# Mutating a minibinder against a Sphingomonas DUF2541 family protein

The binder covers a patch of strands and adjoining loops on its target, a DUF2541 family protein from Sphingomonas. This surface offers two tryptophans and several arginines, together with threonines, prolines and backbone groups available for hydrogen bonding.

Target sequence: MRTPALLMILVPLLASAPAEAQRRVLWDRVGSTEIREGWTRATIWAPGRQRYREVRLCVTRRALRVNSFTINFPLQPQGRWAHEQVVPLNRTISPGQCSRETWIRGGARDIRQVEIRFARFQGGTRPVVRLEAR

Starting binder, 74 residues: SEKEAYKYFDKFQKKYPKIFVKFMNKVQNEGNGGLDSKAAKKVAESDPEMKKFFSSPEGKEGKKYIDLFFKALE

In silico complex, binder last:
Amino acid sequence: MRTPALLMILVPLLASAPAEAQRRVLWDRVGSTEIREGWTRATIWAPGRQRYREVRLCVTRRALRVNSFTINFPLQPQGRWAHEQVVPLNRTISPGQCSRETWIRGGARDIRQVEIRFARFQGGTRPVVRLEAR
Amino acid sequence: SEKEAYKYFDKFQKKYPKIFVKFMNKVQNEGNGGLDSKAAKKVAESDPEMKKFFSSPEGKEGKKYIDLFFKALE
Repeated sequence: MRTPALLMILVPLLASAPAEAQRRVLWDRVGSTEIREGWTRATIWAPGRQRYREVRLCVTRRALRVNSFTINFPLQPQGRWAHEQVVPLNRTISPGQCSRETWIRGGARDIRQVEIRFARFQGGTRPVVRLEAR
Repeated sequence: SEKEAYKYFDKFQKKYPKIFVKFMNKVQNEGNGGLDSKAAKKVAESDPEMKKFFSSPEGKEGKKYIDLFFKALE
């Protein structure tokens, strides 16, 4: 019987991806808000039921020049910096586009809300900003 | 206290996320993108759905915390 011991366990390195890692490629749509005339800021609240490692802002209908956004986390007993994370952006997000991914400091965390600061919206077609996270 | 208001609204956000998000969106619309306690009180007292929630056994405690919570966010 020729069964060569060369049935080596050459399992490709590809077999190591856990199901949990695969779920992290999909973006959850956490929330959205419509920007109205005269606004310079808006807030998107999360349902507070999942932990996320990264976030992005996506815009539809009208471009929005985003100056910064602040990720606020649920109140914790320790450390003020663990309470919020300020993300400078200074970019115009075109309709149908998203900002670059931002990693949440300190690992996977619940999000309470994100406050977005942007150039004053002068009116016309209203931008819609969506918070996405994974 | 302010800490108690944050604890209440954190629980509110987690227990009733759809109602919470709806309330907060109505507040920022009333406050022209800002979050202010007068806008929050007006929404809680005037919007039929929010009025119903804040009169319920689960929501009525929240009424006393609205002013403190939103002033802390201003």

All structures here are models, and all binding effects are predicted by evaluating those models rather than measured.

At the start, the binder's first helix places Tyr6 against target Arg112, while its Gln13 hydrogen-bonds to the backbone of target Ala46 and Arg112. On the second helix, Phe20 and Met24 rest on target Trp45, and binder Gln28 hydrogen-bonds to target Thr33 and the Thr43 backbone. Each round mutates the current lead, the best design so far.

Round 1. The likely effect of M24R with N32L is that predicted binding gets much weaker. Binder Met24 lies against target Trp45, while binder Asn32 only grazes target Trp39. Putting a charge at a hydrophobic contact may be costly, but the variant cannot be placed reliably on the target, so its contacts are unknown. The starting design stays.

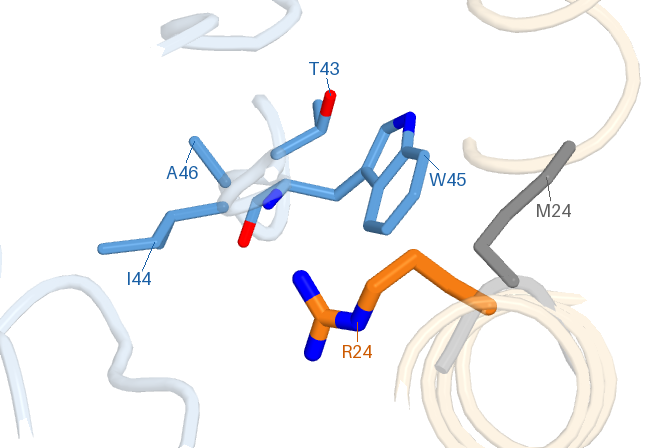
M24R overlaid on the earlier pose, with the old side chain gray, the new one orange, and target Thr43, Ile44, Trp45 and Ala46 blue. Only one of the repeated predictions is pictured each time, with dashes for its possible hydrogen bonds; some don't hold up in repeat predictions, and the text doesn't count them.

Round 2. If Q13K, Q28N and F69Y are tested together, they are expected to come out far behind the current lead. They replace both hydrogen-bonding glutamines and a fifth-helix residue that touches target Arg112. No dependable binding arrangement emerges. Asparagine may be too short, and lysine cannot both donate and accept hydrogen bonds as an amide does. All three are dropped.

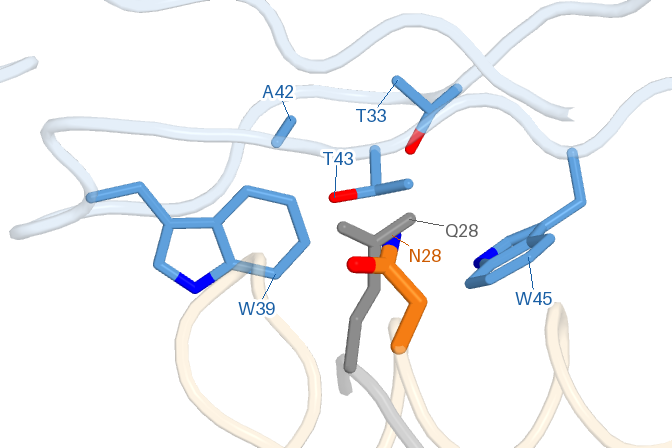
Q28N beside target Thr33, Trp39, Thr43 and Trp45.

Round 3. Introduced into the current lead, P17T, M24F and Q28F produce a large predicted loss in binding. The original second-helix residues meet target Pro47, Trp45 and Trp39, and the variant's placement is uncertain. Phenylalanine cannot reproduce Gln28's side-chain hydrogen bonds, and two new rings may crowd the tryptophans. None is kept.

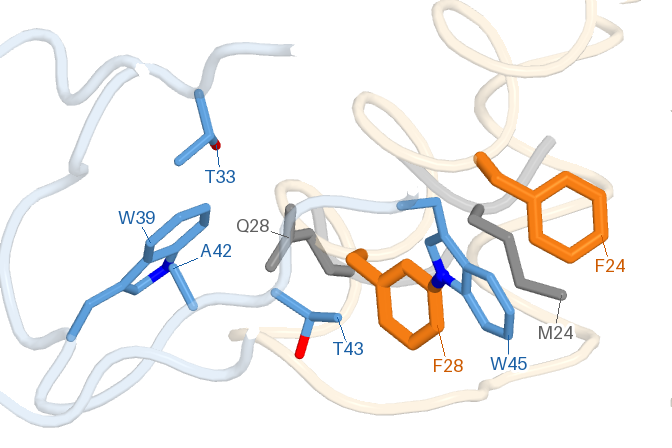
Q28F and M24F near target Thr33, Trp39 and Trp45.

Round 4. The F20M variant is expected to gain affinity. Binder Phe20 rests on target Trp45, whereas Met20 makes no consistent contact in this model. Elsewhere, binder Phe9 now meets target Trp45 and Arg112, binder Tyr6 hydrogen-bonds to target Gln113, and binder Phe69 leaves Arg112. Replacing a rigid ring with a flexible chain may let the first helix settle closer. F20M joins the current lead.

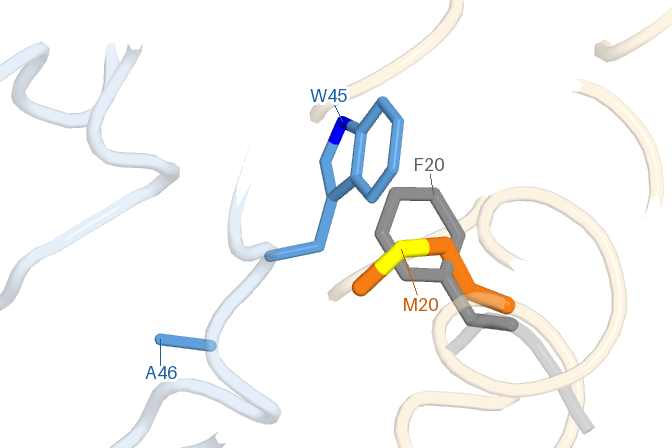
F20M beside target Trp45 and Ala46.

Round 5. When Q13D, G33L and L35M are introduced, predicted binding is greatly weakened. Binder Gln13 bonds to the target's Ala46 backbone. In a binder loop, Gly33 skims target Trp39 and Arg41, and Leu35 leans on target Trp45. The variant's contacts are unresolved, though aspartate is short and cannot donate a hydrogen bond, which may matter. The set is discarded.

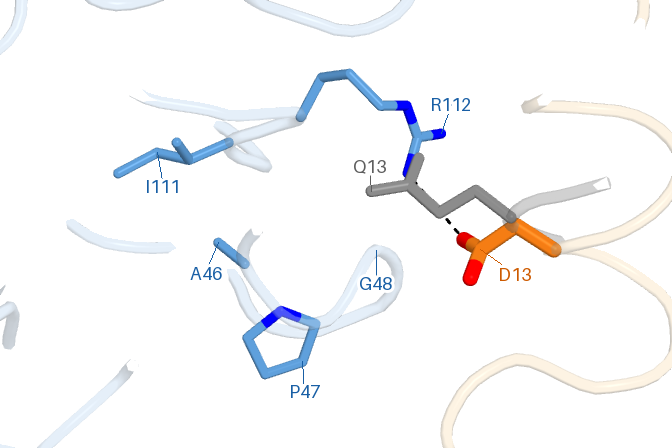
Q13D near target Ala46, Pro47, Ile111 and Arg112.

Round 6. Put simply, Y6F with D10L is predicted to make this binder stick far less tightly. Binder Phe6 still touches target Leu75 and Arg112 but lacks the hydroxyl that bonds to Gln113. One helical turn along, Leu10 trades Asp10's bond to the target's Leu75 backbone for packing against Pro74 and Arg112. The added packing apparently cannot repay the lost polar interactions, and neither mutation is kept.

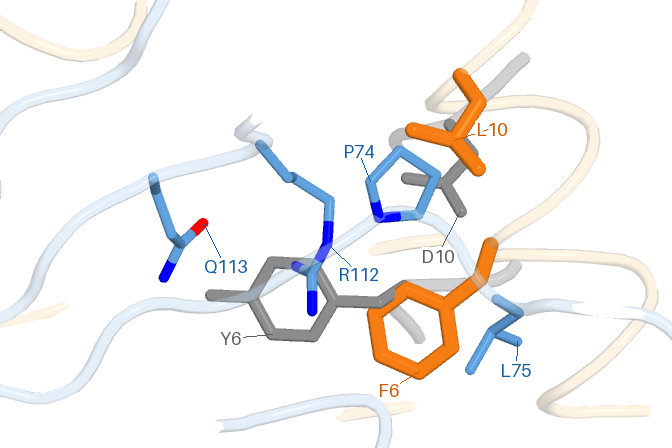
Y6F and D10L with target Pro74, Leu75, Arg112 and Gln113.

Round 7. The likely effect of P17G is that modelled binding gets neither stronger nor weaker. At the start of the second helix, glycine gives up most of proline's contact with target Pro47. Binder Gln13 gains contacts with target Gly48 and the Ile111 backbone, and binder Val21 reaches target Ala46, but binder Gln28 leaves target Ala42. These changes seem to cancel, and the current lead stands.

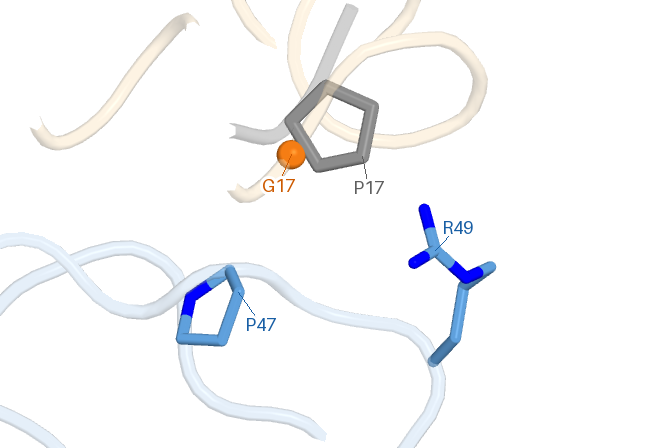
P17G beside target Pro47 and Arg49.

Round 8. If G33Q is tested, it is expected to come out level with the current lead. Where the loop glycine hardly reaches target Trp39 and Arg41, glutamine lies against both and bonds to the backbone of Thr40 and Arg41. The extra contacts bring no evident benefit, perhaps because ordering a flexible side chain and removing its water have costs. Gly33 stays.

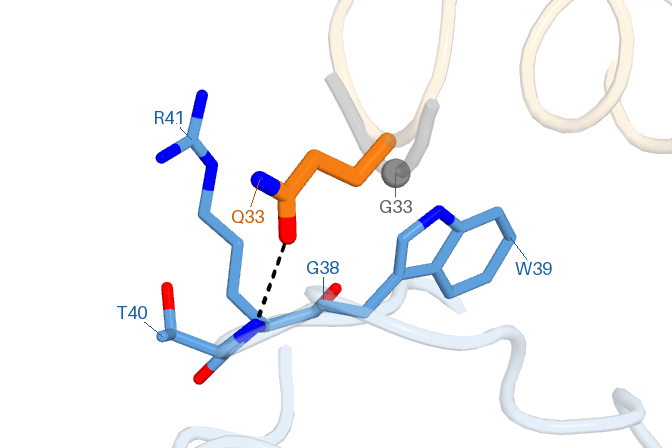
G33Q with target Trp39, Thr40 and Arg41.

Round 9. Introduced into the current lead, F9L and P17G produce a predicted gain in binding. On the first helix, Leu9 keeps Phe9's contact with target Trp45 but releases Arg112. Binder Gly17 again only brushes target Pro47, and binder Gln13 and Val21 gain the same contacts as in round 7. Since P17G alone is neutral, F9L appears to make the difference, at least alongside glycine, possibly because leucine fits more easily. Both are carried forward.

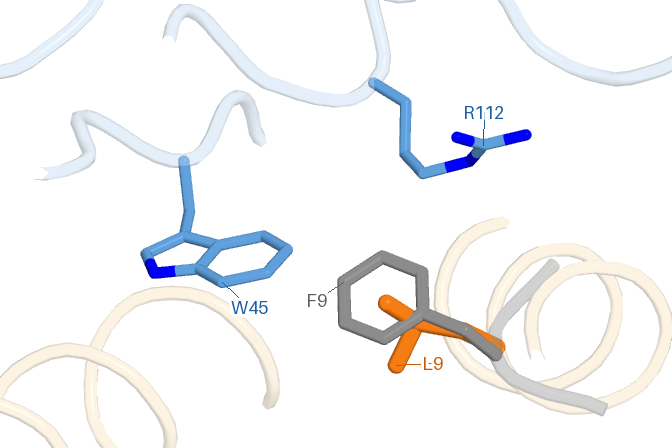
F9L beside target Trp45 and Arg112.

Round 10. The variant with L9Q, Q13R and M24E is expected to lose much of its affinity. Binder Gln9 leaves target Trp45 for Arg112 and Gln113. Binder Arg13 keeps the backbone bonds and adds a salt bridge to target Asp110, while binder Glu24 adds a hydrogen bond to Trp45. The backbone bond from binder Lys14 to target Arg49 disappears. Burying polar groups in place of hydrophobic ones may cost more than the new bonds return, and the set is dropped.

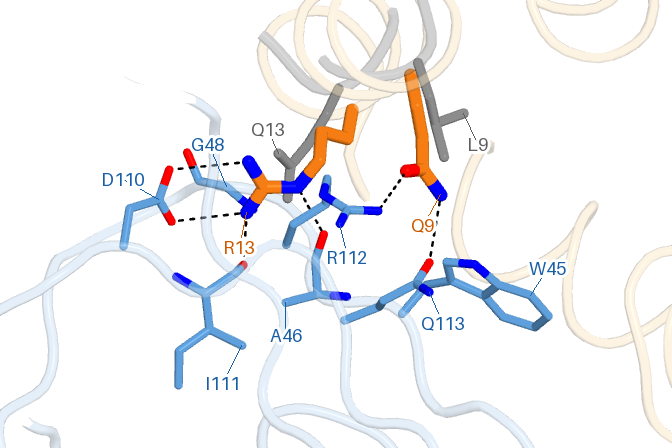
Q13R and L9Q among target Trp45, Asp110, Arg112 and Gln113.

Round 11. When D10T, Q28M and N29D are introduced, modelled binding is sharply weakened. In the current lead, Asp10 forms a salt bridge with target Arg112, Gln28 bonds to target Thr33 and Thr43, and Asn29 touches target Arg36. The variant has no trustworthy placement, but losing the charge at position 10 or the amide at 28 could explain the result. None is retained.

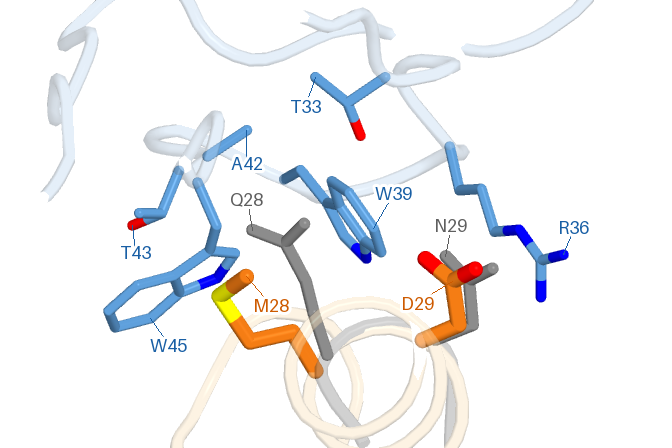
Q28M and N29D overlaid on the earlier pose, near target Thr33, Arg36, Trp39 and Thr43.

Round 12. Put simply, K14S, Y16W and E74Q are predicted to make this binder stick more tightly. Binder Ser14 bonds to target Arg49 through its own backbone, just as Lys14 does. Binder loop positions 16 and 74 have no lasting contact with the target before or after, so the contacts do not explain the gain. All three enter the current lead.

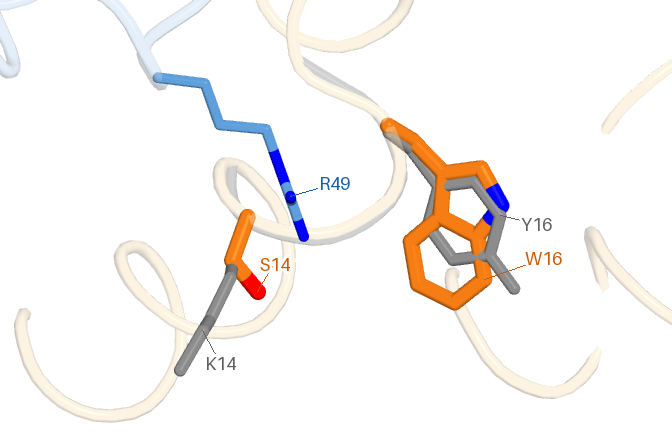
K14S and Y16W with target Arg49.

Round 13. The likely effect of V21M with N32Y is that computed binding gets much weaker. On the second helix, Met21 touches target Trp45, Ala46 and Pro47, as valine does. Binder Tyr32 loses Asn32's hydrogen bond to target Trp39 and scarcely reaches that ring. Either the missing bond or crowding at position 21 could be responsible, and both mutations are dropped.

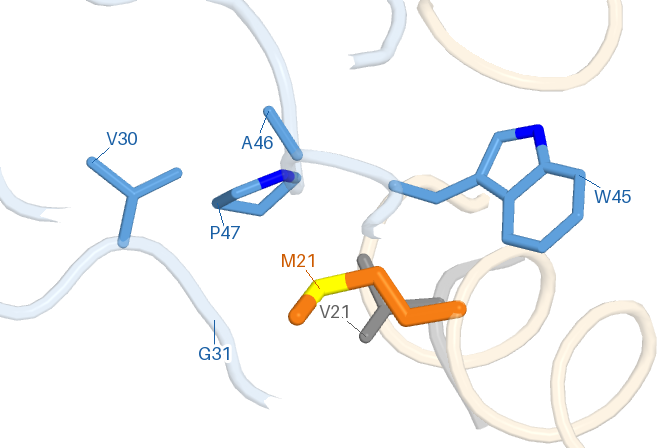
V21M beside target Trp45, Ala46 and Pro47.

Round 14. If K7Y, M24L and Q28R are tested, they are expected to finish far behind the current lead. Binder position 7 still just grazes target Leu75, and binder Leu24 still meets target Trp45. Binder Arg28 keeps glutamine's hydrogen-bond partners but shifts its packing from target Ala42 and Thr43 to Trp45. An added positive charge may suit this arginine-rich surface poorly, though the contacts give no clear cause. The current lead stands.

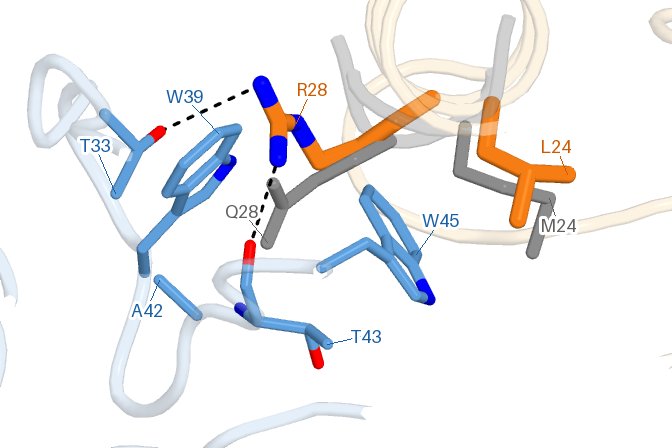
Q28R and M24L near target Thr33, Ala42, Thr43 and Trp45.

Round 15. Introduced together, K3R, D10E and M20L produce no net change in predicted binding. Binder Arg3 makes fuller contact with target Leu75, and binder Glu10 preserves aspartate's backbone bond and salt bridge while adding packing. Binder Met20 by now rests on target Trp45, which Leu20 only brushes. These conservative swaps may offset one another, and they are not adopted.

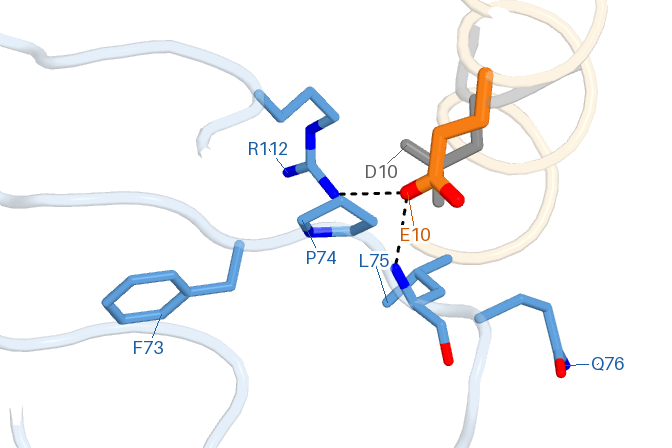
D10E with target Pro74, Leu75 and Arg112.

Round 16. The variant with Q13Y and M20F is predicted to lose a great deal of affinity. Binder Tyr13 keeps the bond to target Ala46 but loses Gly48, Ile111 and Arg112. Binder Asp10 and Ser14 also lose their bonds to target Leu75 and Arg49, suggesting that the ring displaces the first helix. Binder Phe20 still touches target Trp45, but it reverses round 4 and may share the blame. Neither is kept.

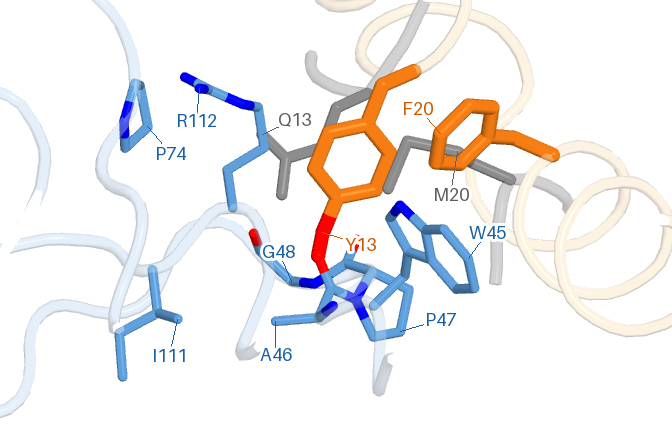
Q13Y and M20F among target Trp45, Ala46, Ile111 and Arg112.

Round 17. When V21A is introduced, computed binding is essentially unchanged. Alanine keeps contact with target Trp45 but no longer reaches Ala46 or Pro47, while binder Asn25 gains a hydrogen bond to target Thr33. The new bond may compensate for the smaller side chain. Val21 stays.

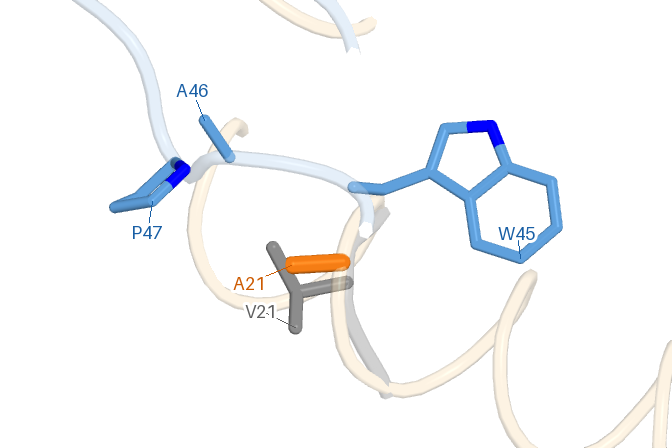
V21A beside target Trp45, Ala46 and Pro47.

Round 18. Put simply, K18N with V21F is expected to make this binder stick much less tightly. Binder Asn18 gives up only a glancing contact with target Pro47, and binder Phe21 keeps valine's partners. However, binder Asp10 loses target Pro74 and Leu75, and binder Gln13 loses Pro47. As in round 13, a larger residue at position 21 may crowd the interface, although neither round isolates it. Both are dropped.

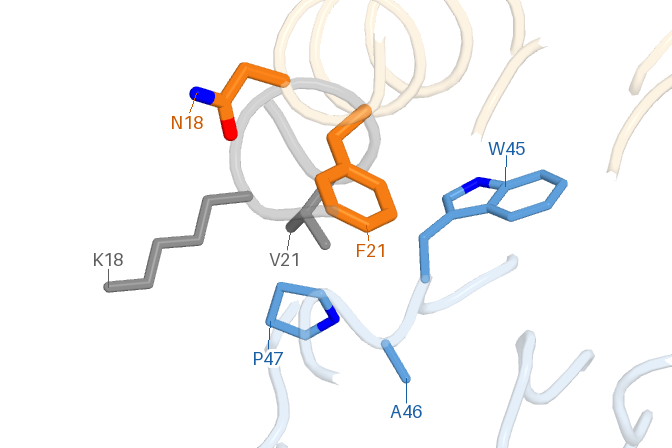
V21F and K18N near target Trp45, Ala46 and Pro47.

The best design overall comes from round 12 and carries F9L, K14S, Y16W, P17G, F20M and E74Q. It is predicted to bind far better than the start, and its interface is modelled with confidence.

Final sequence: SEKEAYKYLDKFQSKWGKIMVKFMNKVQNEGNGGLDSKAAKKVAESDPEMKKFFSSPEGKEGKKYIDLFFKALQ

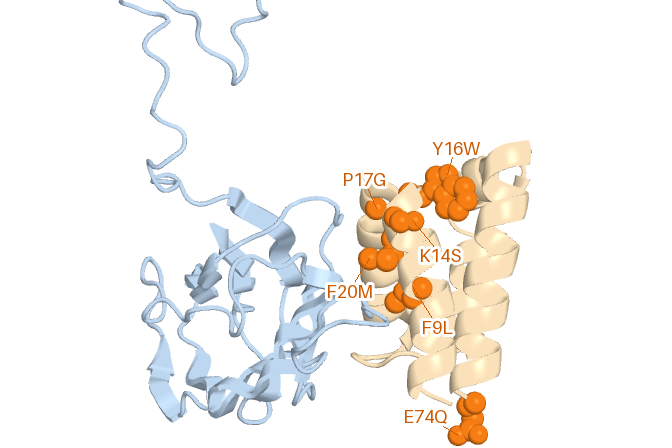
The whole final complex, with the target pale blue, the binder pale orange and side chains that differ from the start as orange spheres.

The predictions favor a binder that surrounds target Trp45 with moderately sized, nonaromatic hydrophobic side chains: Met20, Val21, Met24 and Leu35. Methionine is preferred to phenylalanine at binder position 20, as is leucine at position 9 when Gly17 is present. Position 21 accepts valine or alanine.

Around this center, they favor polar side chains that match specific target groups. Binder Gln13 bonds to the target backbone at Ala46 and Ile111, and binder Gln28 to target Thr33 and the Thr43 backbone. An acid at binder position 10 pairs with target Arg112, the hydroxyl of binder Tyr6 reaches target Gln113, and the amide of binder Asn32 meets target Trp39.

The predictions discourage bulk at binder positions 20 and 21, charge at 24, and removal of those polar groups. Every variant replacing Gln13, Met24 or Gln28 fares much worse, though always with other mutations present, so their separate contributions remain uncertain. Extra contacts alone are a poor guide here, since the modelled gains come from mutated side chains that add no new target contact of their own when introduced.